# Nanobody changes against a MarR-type helix-turn-helix protein

The target is an HTH marR-type domain-containing protein from Secundilactobacillus.

Target sequence: MLTTAQLAGMRRFDRNYTYRLGLLAKHVFDTNLSWPEARVLMLIAETAPTSPKTVAAGLALDRSYTSRLINRLMAQSLLTKTPSAEDSRAVILELTTTGKQLNDTLNQLSDQQLRQLLDPLSPEEQQQVFDAIETLNRLLLP

Starting nanobody, numbered sequentially along the chain: QVQLVESGGGLVQVGGSLRLSCVVSGSLFRFFRIGWYRQAPGKRREMVADITGDGSTNYAGSVKGRFTISRDNAKKTSYLQMNNVKPEDTGVYYCRLPIGGGYWGQGTQVTVSS

Predicted starting complex, target first:
């Protein structure tokens, strides 16, 4: 049974960790990308070829808002939208070469941020964090 | 790898003007903030100005109104226009791009003389 103290502890973790990851910043890692734009780019990188419908569902975002994010990324030459060869009424989203390079760079910057967070810890303490994250991923993030 | 090359430094008289350039390699320049820093002898490197990928600018108080930062994303270049220069503007000027923990150029010397 969940206690008030357990729930308060979880809320404290959520708020502190999002702050430590820099998620309160208007833009991602000193780029001109907003966090929603970056998340669309990253999801397309993981799931391409994909569709606007799939992207909206994958991020639990409104479809109209998702379309605007996609259009902004297209205006920056980070992705393309092409008709499906099998159904011309359907569209396929893929990253451009520049989009792939930016996504790779964002992953590298995220890795550097994670190293800065973990490097002050002993190897045993690092393993404890990894084990906890593995448990959270398995139990909470299907 | 990303490389940055500063140029345009030199000798300039008090009250004069000088334009510095920073050319950056790589296709991702337009997406990242770039900054100009300076270091006088015996002093710490200090921020002078920066500009975001979409053009928003920020200036140190000591140069505001006299210096203008700009960028040309097609040329992968940032400019620092230095007007009404003062003796305290003397130093080595560096540009910095934050990708991969930050990249610095080699610097370009600016010397303000009377």
């Amino acid at each position: 049974m969940l206690t008030t103290a357990q729930l308060a502890g979880m809320r404290r973790f959520d708020r502190n960790y999002t702050y430590r990851l820099g998620l309160l910043a208007k833009h991602v890692f000193d780029t001109n990308l907003s966090w929603p734009e970056a998340r669309v780019l990253m999801l397309i990188a993981e799931t391409a070829p994909t569709s606007p419908k799939t992207v909206a569902a994958g991020l639990a975002l409104d479809r109209s808002y998702t379309s605007r994010l996609i259009n902004r990324l297209m205006a920056q030459s980070l992705l393309t939208k092409t008709p499906s060869a099998e159904d011309s009424r359907a569209v396929i989203l893929e990253l451009t070469t520049t989009g792939k390079q930016l996504n790779d760079t964002l992953n590298q910057l995220s890795d550097q941020q994670l190293r800065q967070l973990l490097d002050p810890l002993s190897p045993e303490e690092q393993q404890q964090v990894f084990d906890a994250i593995e448990t959270l991923n398995r139990l909470l993030l299907p | 790898q990303v490389q940055l090359v500063e140029s345009g430094g030199g000798l300039v008289q008090v009250g004069g003007s000088l334009r510095l350039s920073c050319v950056v390699s790589g296709s991702l320049f337009r997406f990242f903030r770039i900054g100009w820093y300076r270091q006088a002898p015996g002093k710490r490197r200090e921020m002078v100005a920066d500009i975001t990928g979409d053009g928003s600018t920020n200036y140190a108080g000591s140069v505001k109104g006299r210096f203008t930062i700009s960028r040309d994303n097609a040329k992968k270049t940032s400019y620092l226009q230095m007007n009404n220069v003062k003796p305290e503007d003397t130093g080595v000027y560096y540009c910095r791009l934050p990708i991969g923990g930050g990249y610095w150029g080699q610097g370009t010397q600016v010397t303000v003389s009377s």

All structures and binding outcomes here are computational estimates, and none has been measured.

## 1. I99A + G101D

This CDR3 mutant is more likely to bind than the starting design, by the model. Alanine, like isoleucine, only grazes target T105 and L109. The backbone hydrogen bond from binder G101 to target Q112 gives way to one from the aspartate side chain, and binder G100 adds a backbone bond to Q112. That polar pairing may help, though neither change is tested alone. Both enter the reference.

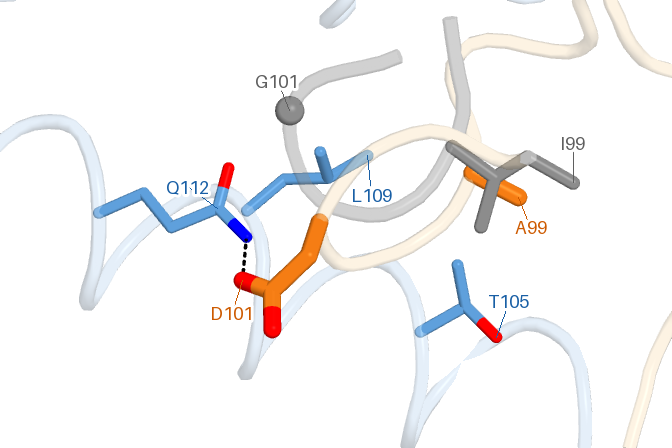
I99A + G101D near target T105, L109 and Q112, with old side chains gray, new ones orange and target residues blue. Each close-up shows one of several predicted models, with close polar atoms joined by dashes; the discussion ignores those that don't recur across predictions.

## 2. R30Q + G100L

The predicted chance of binding stays about level. In CDR1, glutamine gives up arginine's hydrogen bonds to target N32 and the Q76 backbone. Binder L100 just brushes target T105, and positions 100 and 101 stop bonding to target Q112. Binder D54 gains packing on target N32, but the contacts don't explain why the losses cost so little. The reference stands.

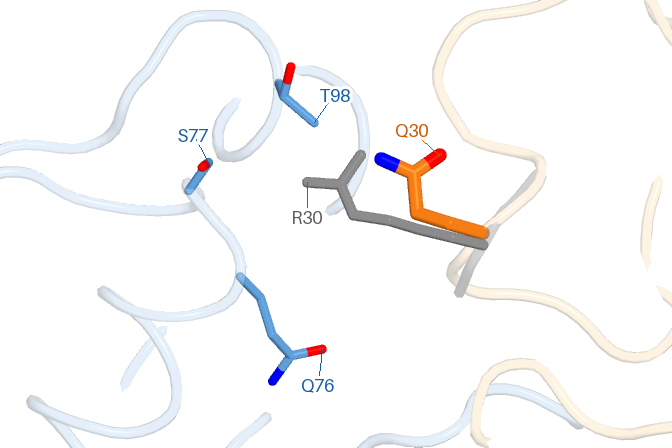
R30Q with target Q76, S77 and T98.

## 3. P98G

The model rates this mutant less likely to bind. The CDR3 proline rests against target D30, whereas glycine hardly reaches F29 or D30. Binder G100 also loses its bond to target Q112, so removing the ring may loosen the loop. Proline stays for now.

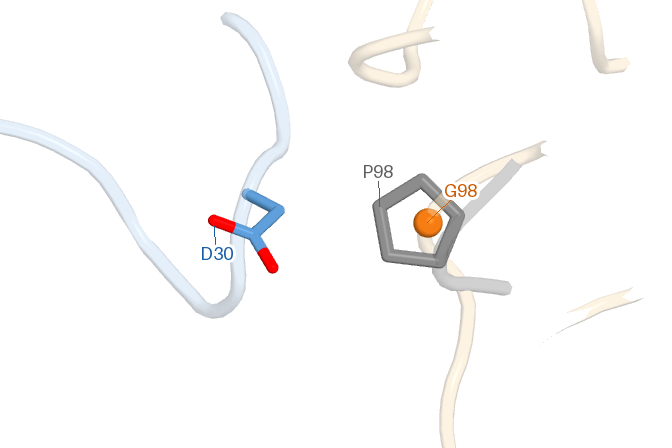
P98G beside target D30.

## 4. L28V + P98G

Together, these changes make binding more likely in the model. Since P98G alone hurts, L28V appears to tip the balance, although valine packs on target Q101 and L102 just as leucine does.

The differences lie elsewhere. Binder S27 gains a backbone bond to target Q101, while binder A99 packs on target F29 and bonds with it backbone to backbone. Binder G100 and D101 let go of target Q112. Perhaps the shorter CDR1 side chain lets the nanobody settle differently, in a position that suits G98. Both changes are carried forward.

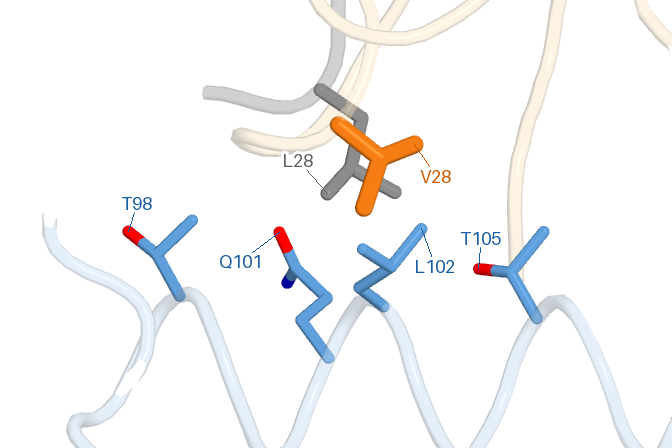
L28V with target T98, Q101, L102 and T105.

## 5. F32V + R33N

Predicted binding becomes far less likely, and the model cannot place the mutant reliably. In the reference, binder F32 packs between target loop residue T31 and helix residues L102, T105 and L109. Binder R33 pairs with target D30 through backbone bonding, packing and a salt bridge. Valine has less nonpolar reach and asparagine has no charge, so either could be responsible. Neither is kept.

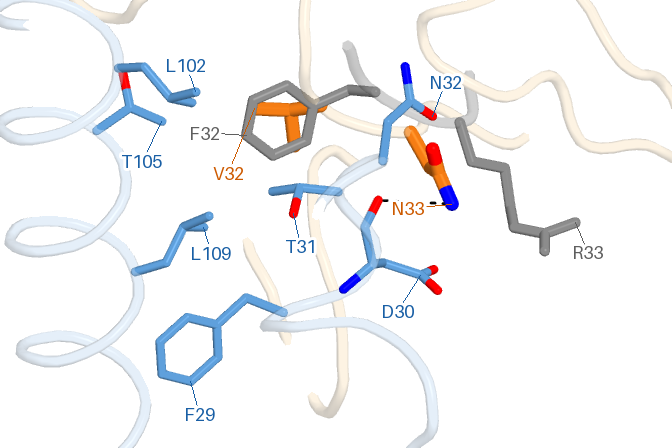
F32V + R33N with target loop residues F29 to N32 and helix residues L102, T105 and L109.

## 6. R30S

Serine here is less likely to bind, by the model. Arginine reaches the backbone of target Q76, while serine makes no lasting contact, and new packing of binder F31 on Q76 does not compensate. Reach probably helps, though mutant 2 shows that this bond can be lost without a net penalty in another setting. Arginine remains.

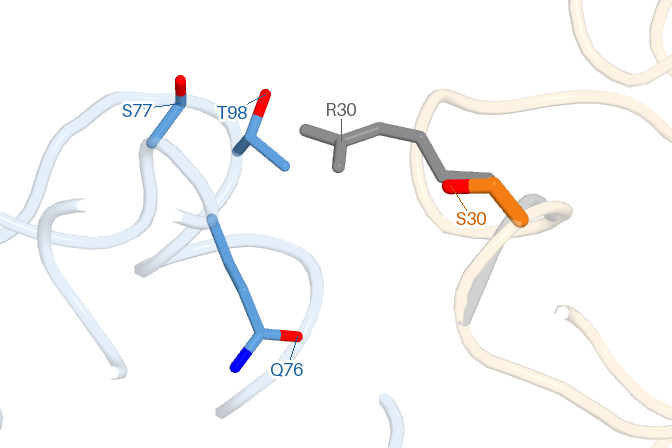
R30S near target Q76, S77 and T98.

## 7. F32W + G98I

This pair is far less likely to bind in the prediction, with no dependable pose. Tryptophan may be too large for the phenylalanine's place among target T31, L102, T105 and L109. Equally, branched isoleucine may crowd target F29, D30 and L109, which glycine only skims. The effects cannot be separated, and both changes are dropped.

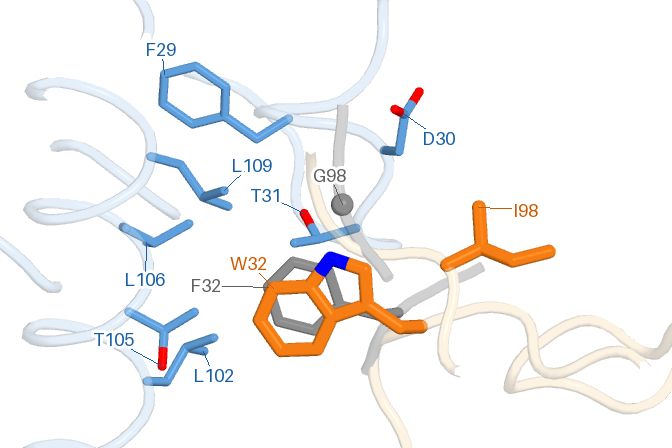
F32W + G98I among target F29, D30, T31, L102, T105, L106 and L109.

## 8. G26T + A99F

The modelled likelihood of binding falls. In CDR1, position 26 trades a faint contact with target Q101 for one with T105, and binder S27 loses its backbone bond to Q101. Binder F99 still packs on target F29 but lacks alanine's backbone bond to it and the packing on D30. Either loop could account for the decline, despite binder F31 gaining target Q76. The reference is unchanged.

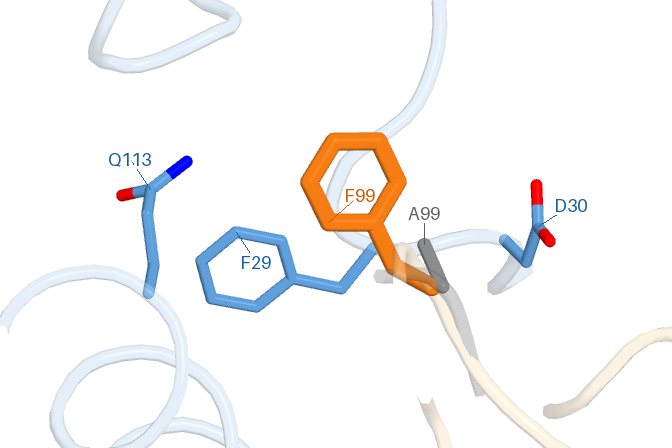
A99F with target F29, D30 and Q113.

## 9. F31W + G102S

By the model, this mutant is much less likely to bind. Binder W31 keeps phenylalanine's backbone bond with target N32 and its packing on L78, T98 and L102. It even adds packing on target L33 and Q76, plus a hydrogen bond to Q76.

However, binder S102 loses glycine's backbone bond to target Q112, binder S27 loses its backbone bond to target Q101, and binder A99 leaves target F29. Extra contacts at one residue seemingly cannot offset losses across the interface. Which change causes them is unclear, and neither is retained.

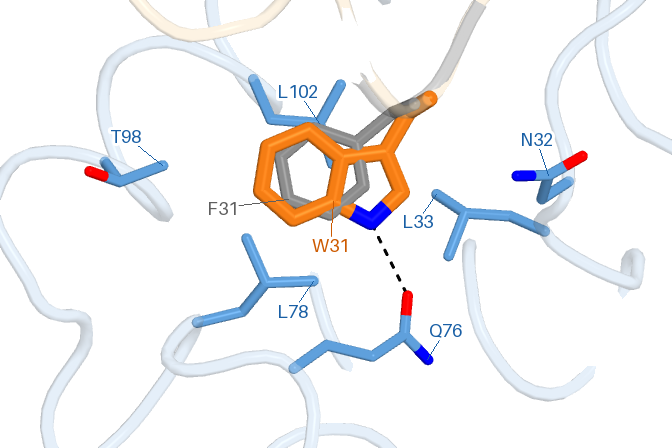
F31W with target N32, L33, Q76, L78, T98 and L102.

## 10. G26P

Proline sharply lowers the predicted chance of binding. Glycine only brushes target Q101 and proline makes no steady contact, so the effect is probably indirect. Binder S27 loses its backbone bond to Q101, as it does in the G26T mutant. Binder A99 also loses its bond with target F29 and its packing on D30. CDR1 may need a backbone shape that glycine adopts easily, and G26 stays.

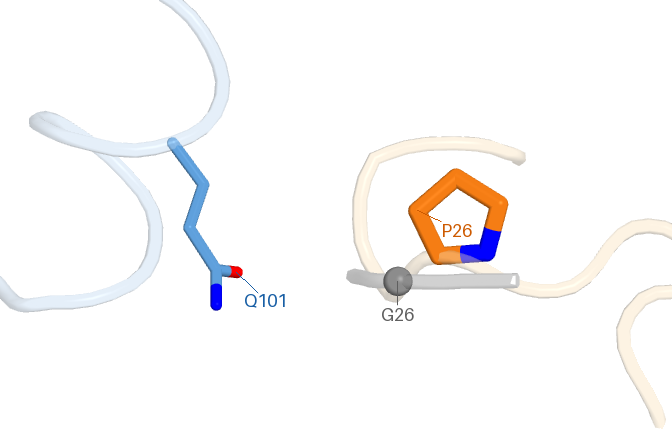
G26P next to target Q101.

## 11. A99W

The model finds binding less likely with tryptophan. The ring packs on target F29 and D30 and extends to Q113, but alanine's backbone bond with F29 disappears, as with A99F. A small side chain plausibly lets the two backbones approach closely, which seems worth more than added surface. Alanine is kept.

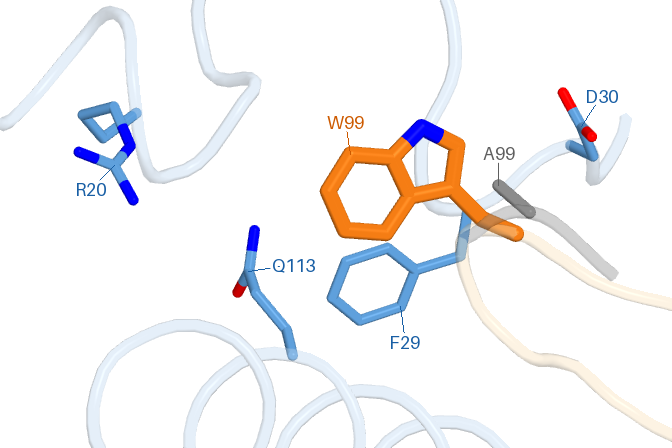
A99W with target R20, F29, D30 and Q113.

## 12. G100P

This mutant is more likely to bind, according to the model. Glycine has no steady partner in the reference, while proline packs on target F29, Q113 and Q116, bridging the target's loop and helix. Its compact ring offers nonpolar surface and may also stiffen CDR3. Leucine, tried earlier in a different background, made little contact, so shape may matter more than hydrophobicity. G100P joins the reference.

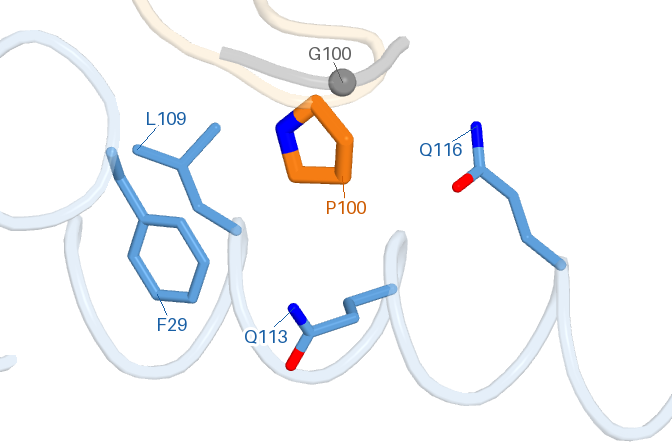
G100P with target F29, L109, Q113 and Q116.

## 13. V28R + F32H

Binding is predicted to be far less likely, and no trustworthy pose emerges. Binder V28 normally packs on target Q101 and L102, and binder F32 on target T31, L102, T105 and L109. A charged arginine and a polar histidine both seem ill suited to the nonpolar surface around L102, though their separate costs are unknown. Both are discarded.

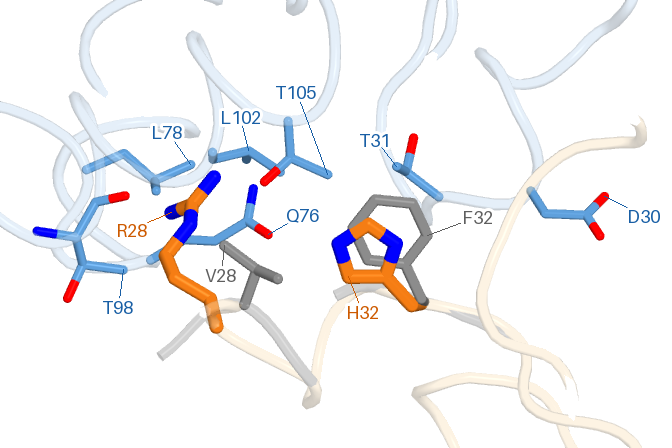
V28R + F32H laid onto the earlier design's pose, with target D30, T31, Q76, L78, T98, L102 and T105.

## 14. R30K + Y103N

The modelled chance of binding drops steeply. Lysine keeps the positive charge but loses arginine's bond to the target Q76 backbone. In CDR3, tyrosine packs on target T105 and L109 and hydrogen bonds to Q108, whereas asparagine merely grazes Q112. Binder A99 also loses packing on target D30, and binder P100 on target F29 and Q113. The tyrosine may help seat the whole loop, but its effect is not isolated. The reference holds.

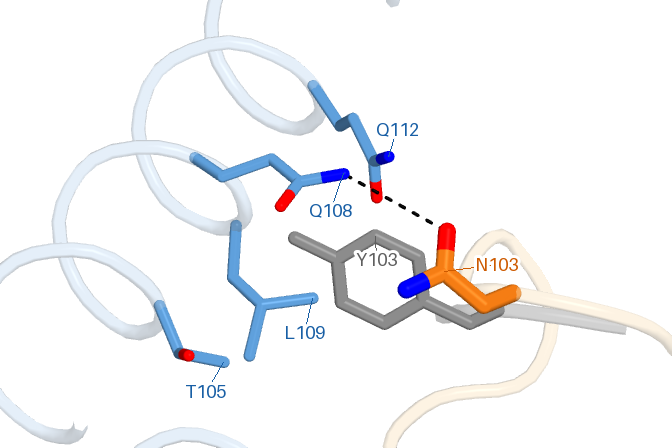
Y103N with target T105, Q108, L109 and Q112.

## 15. G98L

Leucine makes the nanobody much less likely to bind, by the model, which yields no reliable pose. Glycine sits lightly against target F29, D30 and L109. Together with the G98I mutant, this suggests little room for a long or branched side chain, although compact proline fitted in earlier designs. Glycine stays.

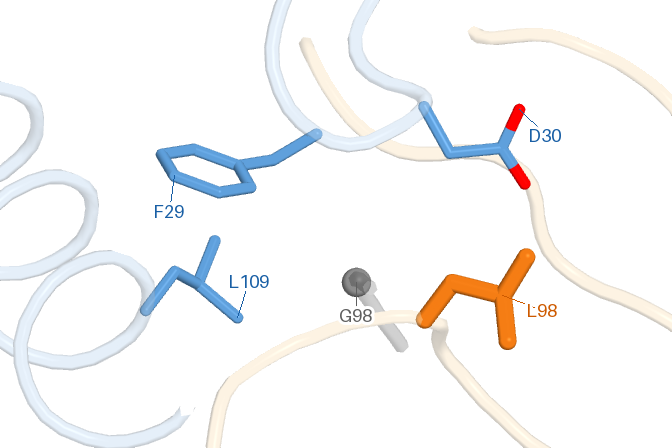
G98L with target F29, D30 and L109.

## What this target wants from a binder

The best design is mutant 12, carrying L28V + P98G + I99A + G100P + G101D. Its interface is confidently predicted, and by the model it is far more likely to bind than the start.

Final sequence: QVQLVESGGGLVQVGGSLRLSCVVSGSVFRFFRIGWYRQAPGKRREMVADITGDGSTNYAGSVKGRFTISRDNAKKTSYLQMNNVKPEDTGVYYCRLGAPDGYWGQGTQVTVSS

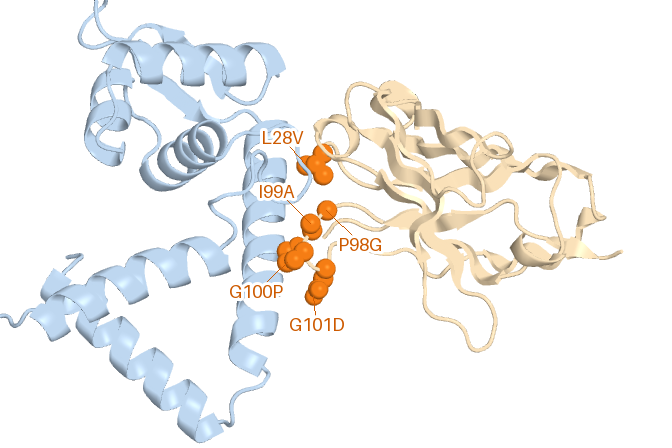
The final complex, with the target pale blue, the binder pale orange and side chains that differ from the start as orange spheres.

The predictions favor a binder that packs along the target helix from T98 to Q116 while pairing backbones with the target loop from F29 to N32.

In CDR1, they favor valine at 28 and phenylalanines at 31 and 32, all packing around target L102. Every mutant replacing either phenylalanine fares much worse, though each carries a second change. Binder G26 appears to support S27, which bonds to target T98 and Q101. Binder R30 reaches the target Q76 backbone, and binder R33 pairs with target D30.

In CDR3, they favor glycine at 98 when combined with V28, a small alanine at 99 against target F29, and proline at 100. Binder D101 packs on target Q112 and bonds to Q116, binder G102 offers its backbone to target Q112, and binder Y103 supplies a ring for target T105 and L109 with a hydrogen bond to Q108.

The predictions argue against proline at 26, serine at 30, leucine at 98 and large aromatics at 99, and more tentatively against polar replacements at 28, 32 and 103. Above all, they disfavor added bulk that comes at the expense of backbone hydrogen bonds.